User: How does this starting antibody Fv sit on its target, acylphosphatase?

Target: MSDRPCRRFRVTGRVQGVWFRASTRREAERLGLSGRAVNLADGSVEVVAAGPQAALDALAAWLRRGPPMARVESVDAEDHPDPGMQGFETG

Starting design: VH: QVQLVQSGAEVKKPGSSVKVSCKASGYISTNDILSWVRQAPGQGLEWIGGILPLIDLTNYNAKFQGRVTITVDKSTTTAYMELSSLRSEDTAVYFCARWLVPSPDGWEEVWGQGTTVTVSS VL: DIQMTQSPSSLSASVGDRVTITCKASQSINSNLAWYQQKPGKAPKFLIYAASSRASGVPDRFSGSGSGTDFTLTISSLQPEDFATYFCQQYYDDLYTFGQGTKLEIK

The predicted pose of the binder on its target:
Amino acid sequence: MSDRPCRRFRVTGRVQGVWFRASTRREAERLGLSGRAVNLADGSVEVVAAGPQAALDALAAWLRRGPPMARVESVDAEDHPDPGMQGFETG
Amino acid sequence: QVQLVQSGAEVKKPGSSVKVSCKASGYISTNDILSWVRQAPGQGLEWIGGILPLIDLTNYNAKFQGRVTITVDKSTTTAYMELSSLRSEDTAVYFCARWLVPSPDGWEEVWGQGTTVTVSS
Amino acid sequence: DIQMTQSPSSLSASVGDRVTITCKASQSINSNLAWYQQKPGKAPKFLIYAASSRASGVPDRFSGSGSGTDFTLTISSLQPEDFATYFCQQYYDDLYTFGQGTKLEIK
Repeated sequence: MSDRPCRRFRVTGRVQGVWFRASTRREAERLGLSGRAVNLADGSVEVVAAGPQAALDALAAWLRRGPPMARVESVDAEDHPDPGMQGFETG
Repeated sequence: QVQLVQSGAEVKKPGSSVKVSCKASGYISTNDILSWVRQAPGQGLEWIGGILPLIDLTNYNAKFQGRVTITVDKSTTTAYMELSSLRSEDTAVYFCARWLVPSPDGWEEVWGQGTTVTVSS
Repeated sequence: DIQMTQSPSSLSASVGDRVTITCKASQSINSNLAWYQQKPGKAPKFLIYAASSRASGVPDRFSGSGSGTDFTLTISSLQPEDFATYFCQQYYDDLYTFGQGTKLEIK
């Protein structure tokens, strides 16, 4: 149960102040993913998501677009240990 | 060039509700965040809440949670803010505002002209 | 909620003066801060976004600086049309908040 597929994404560009984290939470919930989206001090957003691989692939594709007012420059992804979070939070 | 045109002034009794409209002219977009902000006489600006219509995501200032509903009619490009259980301290000018689409100079703003709501017996 | 505290609440100055208004956030908001100008009976006018970038059509005499928790709006040489109330606003959080405002009056 604690060993679901999990990925960490680092999203750069104009991604803070455009409701990016809240939009990511909405999309992750629609896809059935657990995790979090957090603003980082360098202006990027960190997303950690756990769940089925197909849902993670869909989230990755969505993150490259983001909400309409975002301008995403890069999305770097890596495998990540499942932190065991229930639901999806923003921070 | 986008303009936001709000409904006219309202005079309401305490305990009633008001529904203010905000219609976008020229440019139809469900992609922008639309906010409602109020200003009581002689006071500062107070954010009430906002909506991102594309994904139907709303956020409300906790002060108004339970009394406010923000909606958008996408077919008419009209946003609505409904505030219930009105009190005299809800007397204010109510503005709608949108984050604009990106421009060469970054972001531009659009504000409605404001709607005066007066709550009195 | 992220609270925004402006200083001073009011300020008297003369045409040609340099004026500084400050805004402090209760937690880091990186550079997700906007400044607005408002004249009586009018909707606010967007001056500065991203802490330091001027909005379209805003004169060069307006500048913004800061990041994290401490931010400054500077008007380098006041003009008669600059006497107004100024607000800062954070948009780091999805729950936006404004500072209480700074009224700039003619001396």

Expert: Every structure and binding outcome here is computed, not measured. Numbering runs sequentially along each chain rather than by an antibody scheme.

Target Trp19 lies among heavy-chain Ile33, Leu52, Leu57 and Asn59 and light-chain Asp94 and Tyr96. CDR-H2 also meets the target's Pro68 and the helix carrying Ala22, Ser23 and Arg26, while CDR-H3 reaches target Arg14, Val18 and Met69. The light chain covers target Gln16, Gly17, Arg21, Asn39 and Leu40.

User: What does light-chain Tyr92Asp do in CDR-L3?

Expert: It is predicted to be harmless, without a gain, so the start stays. Aspartate keeps the backbone hydrogen bond to target Arg21 and swaps tyrosine's packing against target Asn39 for a hydrogen bond. Light-chain Asn30 loses its bonds to target Gln16 and Leu40, possibly offsetting any benefit.

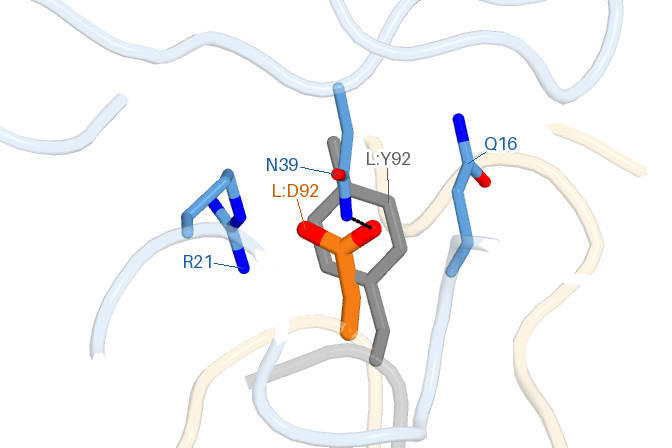
Light-chain Tyr92Asp, old side chain gray and new orange, with target Gln16, Arg21 and Asn39 in blue. Here and below, any dashes link polar atoms that lie close in one sampled model; a bond that most other predictions lack is treated as absent in the text.

User: And heavy-chain Ile55Leu, in CDR-H2?

Expert: The prediction is level, so isoleucine stays. Both isomers lie against target Arg26 and bond to it through the backbone. Contact with target Ser23 passes to heavy-chain Leu57.

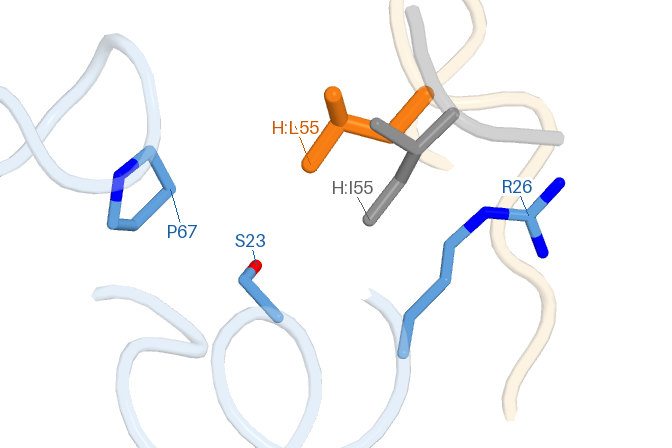
Heavy-chain Ile55Leu with target Ser23, Arg26 and Pro67.

User: What about light-chain Asn32Gln + Tyr91Gln?

Expert: This mutant is predicted to bind worse. Asn32 in CDR-L1 rests against target Gln16, and Tyr91 in CDR-L3 against target Gly17, whereas the glutamines only graze that loop. Looser packing may be responsible, but the pair doesn't separate the mutations' effects.

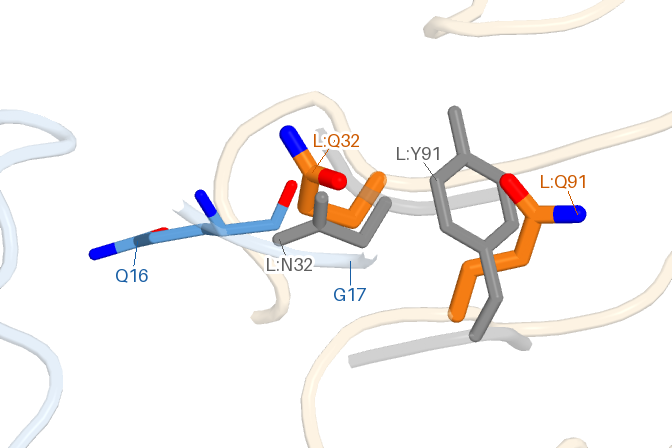
Light-chain Asn32Gln + Tyr91Gln with target Gln16 and Gly17.

User: How does heavy-chain Leu52Lys fare in CDR-H2?

Expert: It is a large predicted loss. Lysine keeps leucine's contacts with target Trp19 and Pro68, and adds hydrogen bonds to target Ser23 and the backbone of Val18 and Pro68. Those bonds probably cannot repay the cost of stripping water from a charge in such nonpolar surroundings.

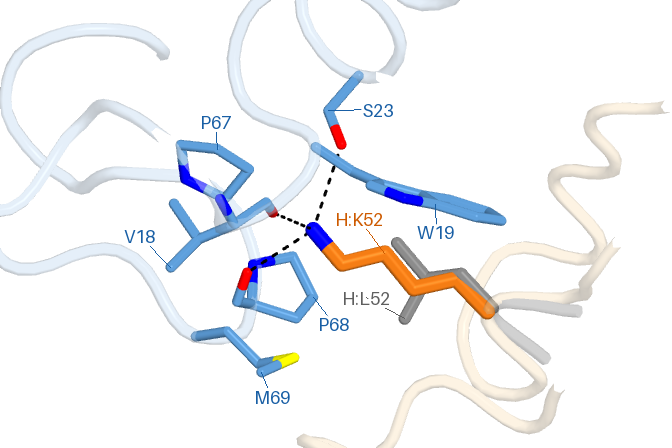
Heavy-chain Leu52Lys with target Val18, Trp19, Ser23 and Pro68.

User: And light-chain Asn30Met, in CDR-L1?

Expert: It comes out behind in the prediction. Asparagine hydrogen-bonds to target Gln16 and the backbone of target Leu40. Methionine instead leans on target Leu40 and Ala41, apparently a poor exchange for polar contacts.

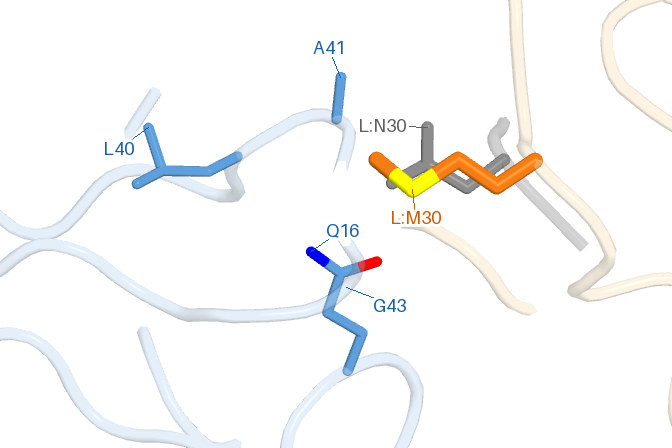
Light-chain Asn30Met with target Gln16, Leu40 and Ala41.

User: What happens with heavy-chain Ile55Gln + light-chain Tyr92Arg?

Expert: Predicted binding hardly changes, and neither is kept. Glutamine retains the backbone bond to target Arg26. Arginine makes backbone bonds to target Arg21 and Asn39 but brings like charge near Arg21. A new salt bridge from heavy-chain Asp56 to target Arg26 may compensate.

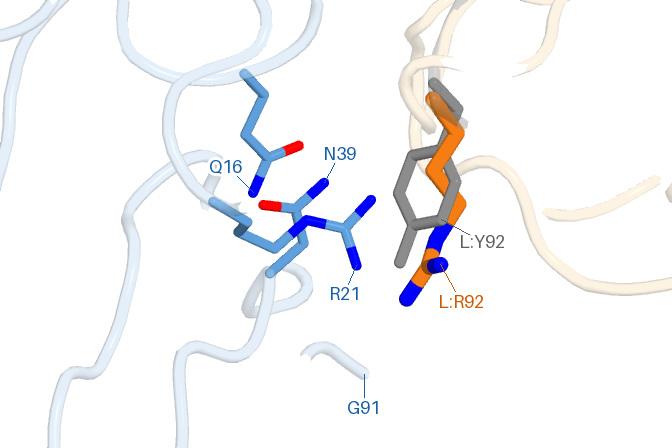
Light-chain Tyr92Arg with target Gln16, Arg21 and Asn39.

User: What about heavy-chain Trp107Asn, in CDR-H3?

Expert: It is predicted to be harmless, though it isn't adopted. Tryptophan touches target Arg14 and Val18, while asparagine makes no lasting contact. That suggests this packing contributes little in the starting design.

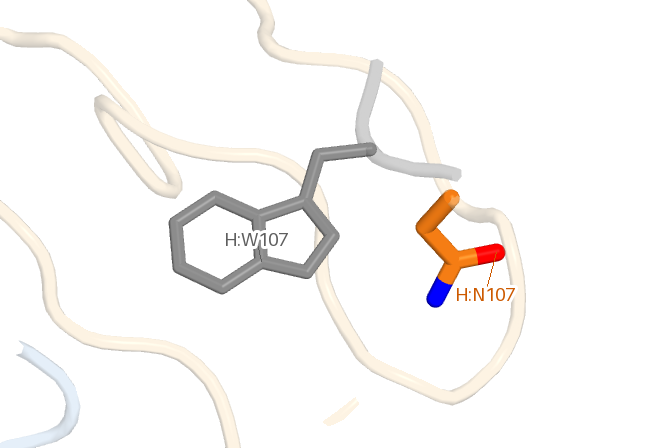
Heavy-chain Trp107Asn, with the old binder superimposed on the new pose.

User: And light-chain Tyr91Leu?

Expert: That mutation is predicted to be harmful. Leucine only brushes target Gly17, which tyrosine covers. Since glycine has no side chain, a broad ring may fit against its exposed backbone especially well, which would also fit the loss in the mutant carrying glutamine here.

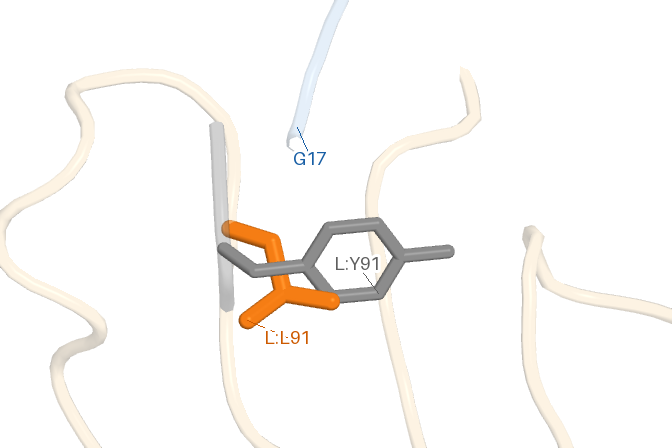
Light-chain Tyr91Leu with target Gly17.

User: How about heavy-chain Leu52Ile + Pro104Glu?

Expert: This is a predicted gain and becomes the best design so far. Isoleucine keeps the contacts with target Trp19 and Pro68, while position 104 in CDR-H3 has no persistent contact before or after. Heavy-chain Trp107 now reaches target Met69, and light-chain Asp94 reaches target Ala22. The interface may settle more snugly, though this mutant alone cannot credit either mutation.

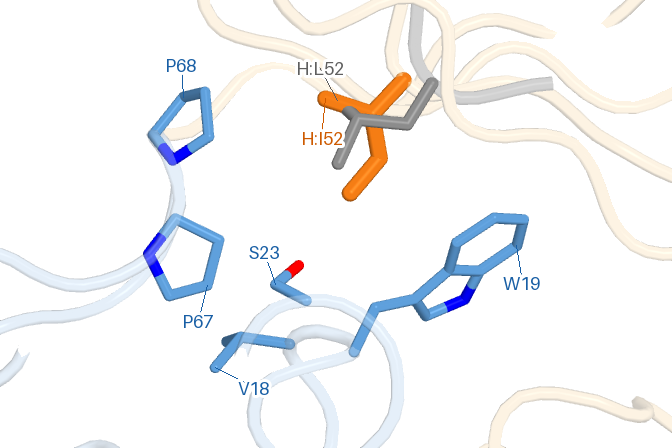
Heavy-chain Leu52Ile with target Val18, Trp19, Ser23 and Pro68.

User: On that design, what does light-chain Asp94Trp do in CDR-L3?

Expert: It comes out even in the prediction, so aspartate stays. Tryptophan keeps contact with target Trp19 and Ala22 and extends to Arg21 and Thr90. Covering more surface brings no evident advantage here.

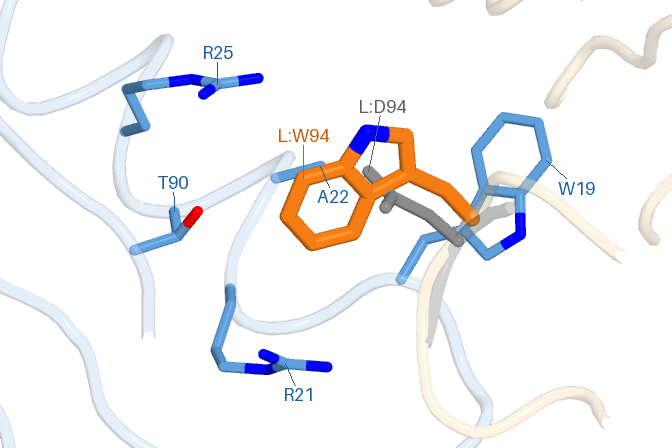
Light-chain Asp94Trp with target Trp19, Arg21, Ala22 and Thr90.

User: And heavy-chain Leu100Phe, in CDR-H3?

Expert: It is predicted to bind better and is carried forward. Leucine has no stable target contact, and phenylalanine only skims target Met69. The benefit may be indirect, with the ring bracing nearby loops: heavy-chain Ile33 now meets target Val18, heavy-chain Val101 meets target Arg14, and light-chain Asn30 meets target Ala41.

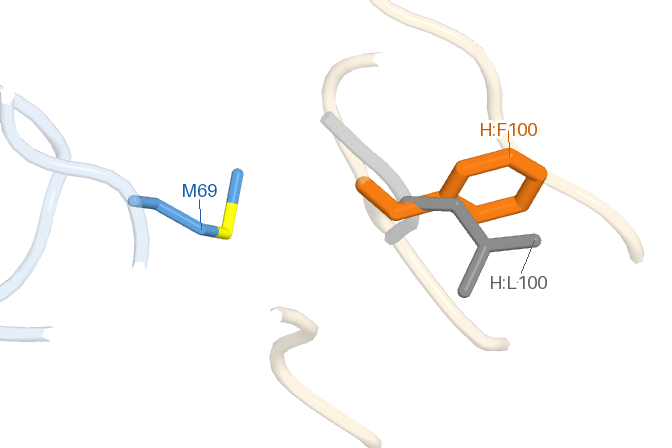
Heavy-chain Leu100Phe with target Met69.

User: What if heavy-chain Glu104Pro puts the proline back?

Expert: The reversal is predicted to be neutral, and glutamate stays. Neither residue holds a contact with the target. This points to Leu52Ile as the likelier source of the earlier paired gain.

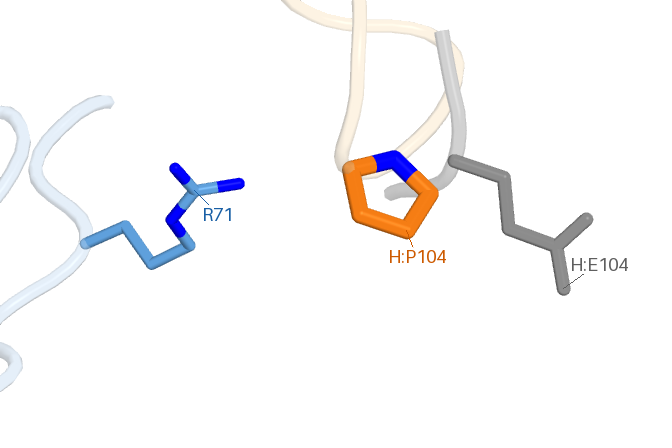
Heavy-chain Glu104Pro with target Arg71, the old binder superimposed on the new pose.

User: What about heavy-chain Leu57Pro, in CDR-H2?

Expert: It falls far behind in the prediction. Leucine spans target Trp19, Ala22, Ser23 and Arg26, but proline reaches only Arg26, and heavy-chain Asp56 loses its backbone bond to that residue. Besides removing packing, proline's constrained backbone may distort the loop.

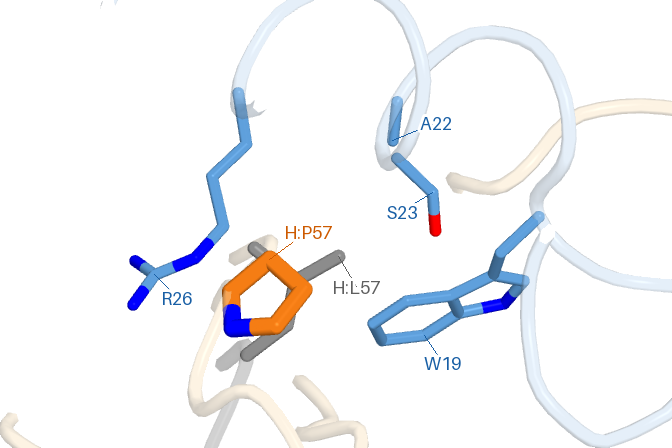
Heavy-chain Leu57Pro with target Trp19, Ala22, Ser23 and Arg26.

User: And heavy-chain Leu54Met, in the same loop?

Expert: The prediction is about the same, and leucine remains. Both side chains rest on target Pro68, which seems to accept either nonpolar partner.

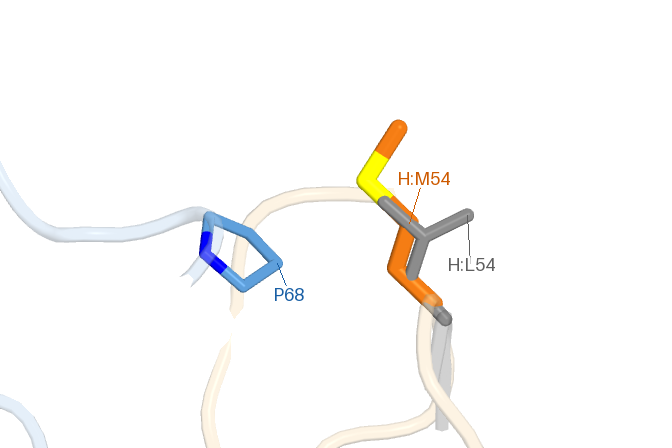
Heavy-chain Leu54Met with target Pro68.

User: What does light-chain Tyr92Asp do on the best design so far?

Expert: Here it is predicted to be helpful, and it is kept. Aspartate preserves the backbone bonds to target Arg21 and Asn39, replaces packing against Asn39 with a hydrogen bond, and forms a salt bridge with Arg21. Neighboring light-chain Asp93 now touches target Arg21 and hydrogen-bonds to target Trp19 and Ala22. The same mutation gains neither the salt bridge nor these Asp93 contacts in the starting design, so its value appears to depend on the intervening mutations.

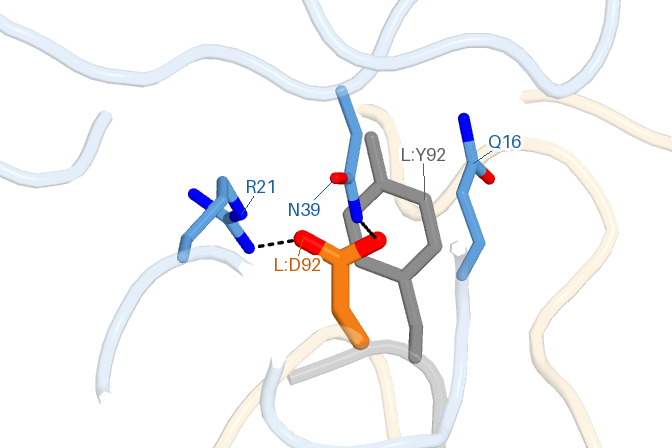
Light-chain Tyr92Asp with target Gln16, Arg21 and Asn39.

User: And heavy-chain Ile55Leu in this background?

Expert: It is again predicted to be harmless and is not adopted. Leucine keeps the backbone bond to target Arg26 and the contact with target Pro68, adding Pro67. That bond survives every substitution tried here, which may explain the tolerance.

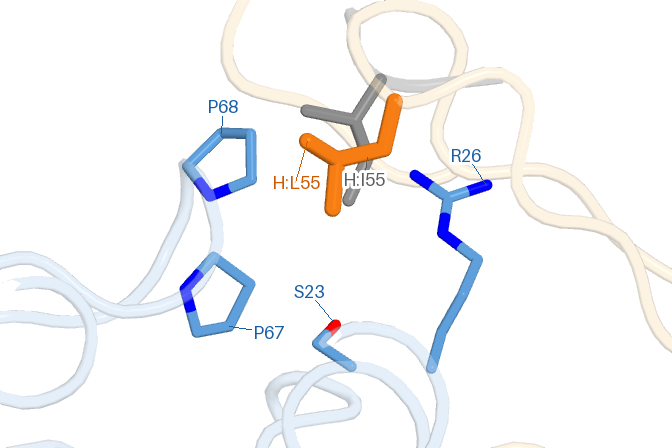
Heavy-chain Ile55Leu with target Arg26, Pro67 and Pro68.

User: How does light-chain Asp94Met fare?

Expert: It is a predicted loss. Methionine touches target Trp19 and Ala22 as aspartate does, but light-chain Asp93 loses its hold on target Trp19, Arg21 and Ala22. Disturbing that neighbor is the likely cost, as tryptophan is tolerated at 94 in a design lacking those Asp93 contacts.

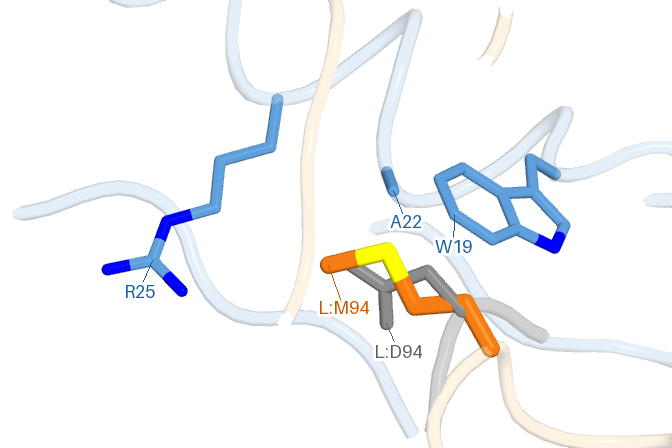
Light-chain Asp94Met with target Trp19, Ala22 and Arg25.

User: Which design is best overall?

Expert: The one with heavy-chain Leu52Ile + Leu100Phe + Pro104Glu and light-chain Tyr92Asp. It is predicted to bind far better than the start, with a confidently modelled interface.

Its sequence: VH: QVQLVQSGAEVKKPGSSVKVSCKASGYISTNDILSWVRQAPGQGLEWIGGIIPLIDLTNYNAKFQGRVTITVDKSTTTAYMELSSLRSEDTAVYFCARWFVPSEDGWEEVWGQGTTVTVSS VL: DIQMTQSPSSLSASVGDRVTITCKASQSINSNLAWYQQKPGKAPKFLIYAASSRASGVPDRFSGSGSGTDFTLTISSLQPEDFATYFCQQYDDDLYTFGQGTKLEIK

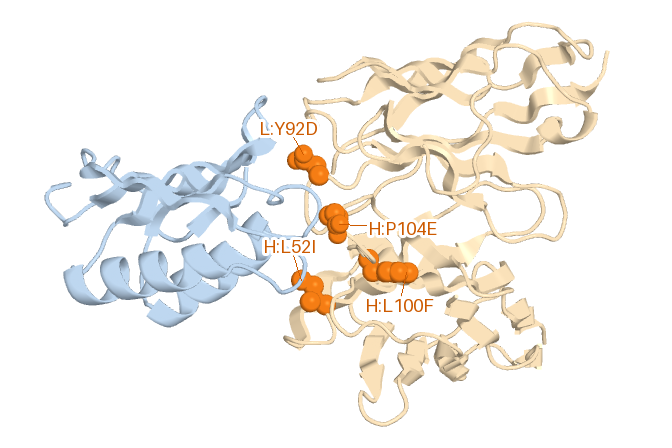
The final complex, target pale blue and binder pale orange, with side chains that differ from the start as orange spheres.

User: What does this target want from a binder?

Expert: The predictions favor nonpolar packing around target Trp19, Pro68 and the adjacent helix, supplied by isoleucine at heavy-chain 52 and leucine at 57. They favor phenylalanine at heavy-chain 100, perhaps as loop support, and tyrosine at light-chain 91 over target Gly17.

Polar partners suit the rest: asparagine at light-chain 30 and, with the heavy-chain mutations in place, aspartate at light-chain 92 facing target Arg21 and Asn39, alongside light-chain Asp93 and Asp94. Heavy-chain 54, 55, 104 and 107 tolerate the substitutions tried.

The predictions argue most strongly against lysine at heavy-chain 52 and proline at 57. They also disfavor removing the ring at light-chain 91 or placing methionine at light-chain 30 or 94.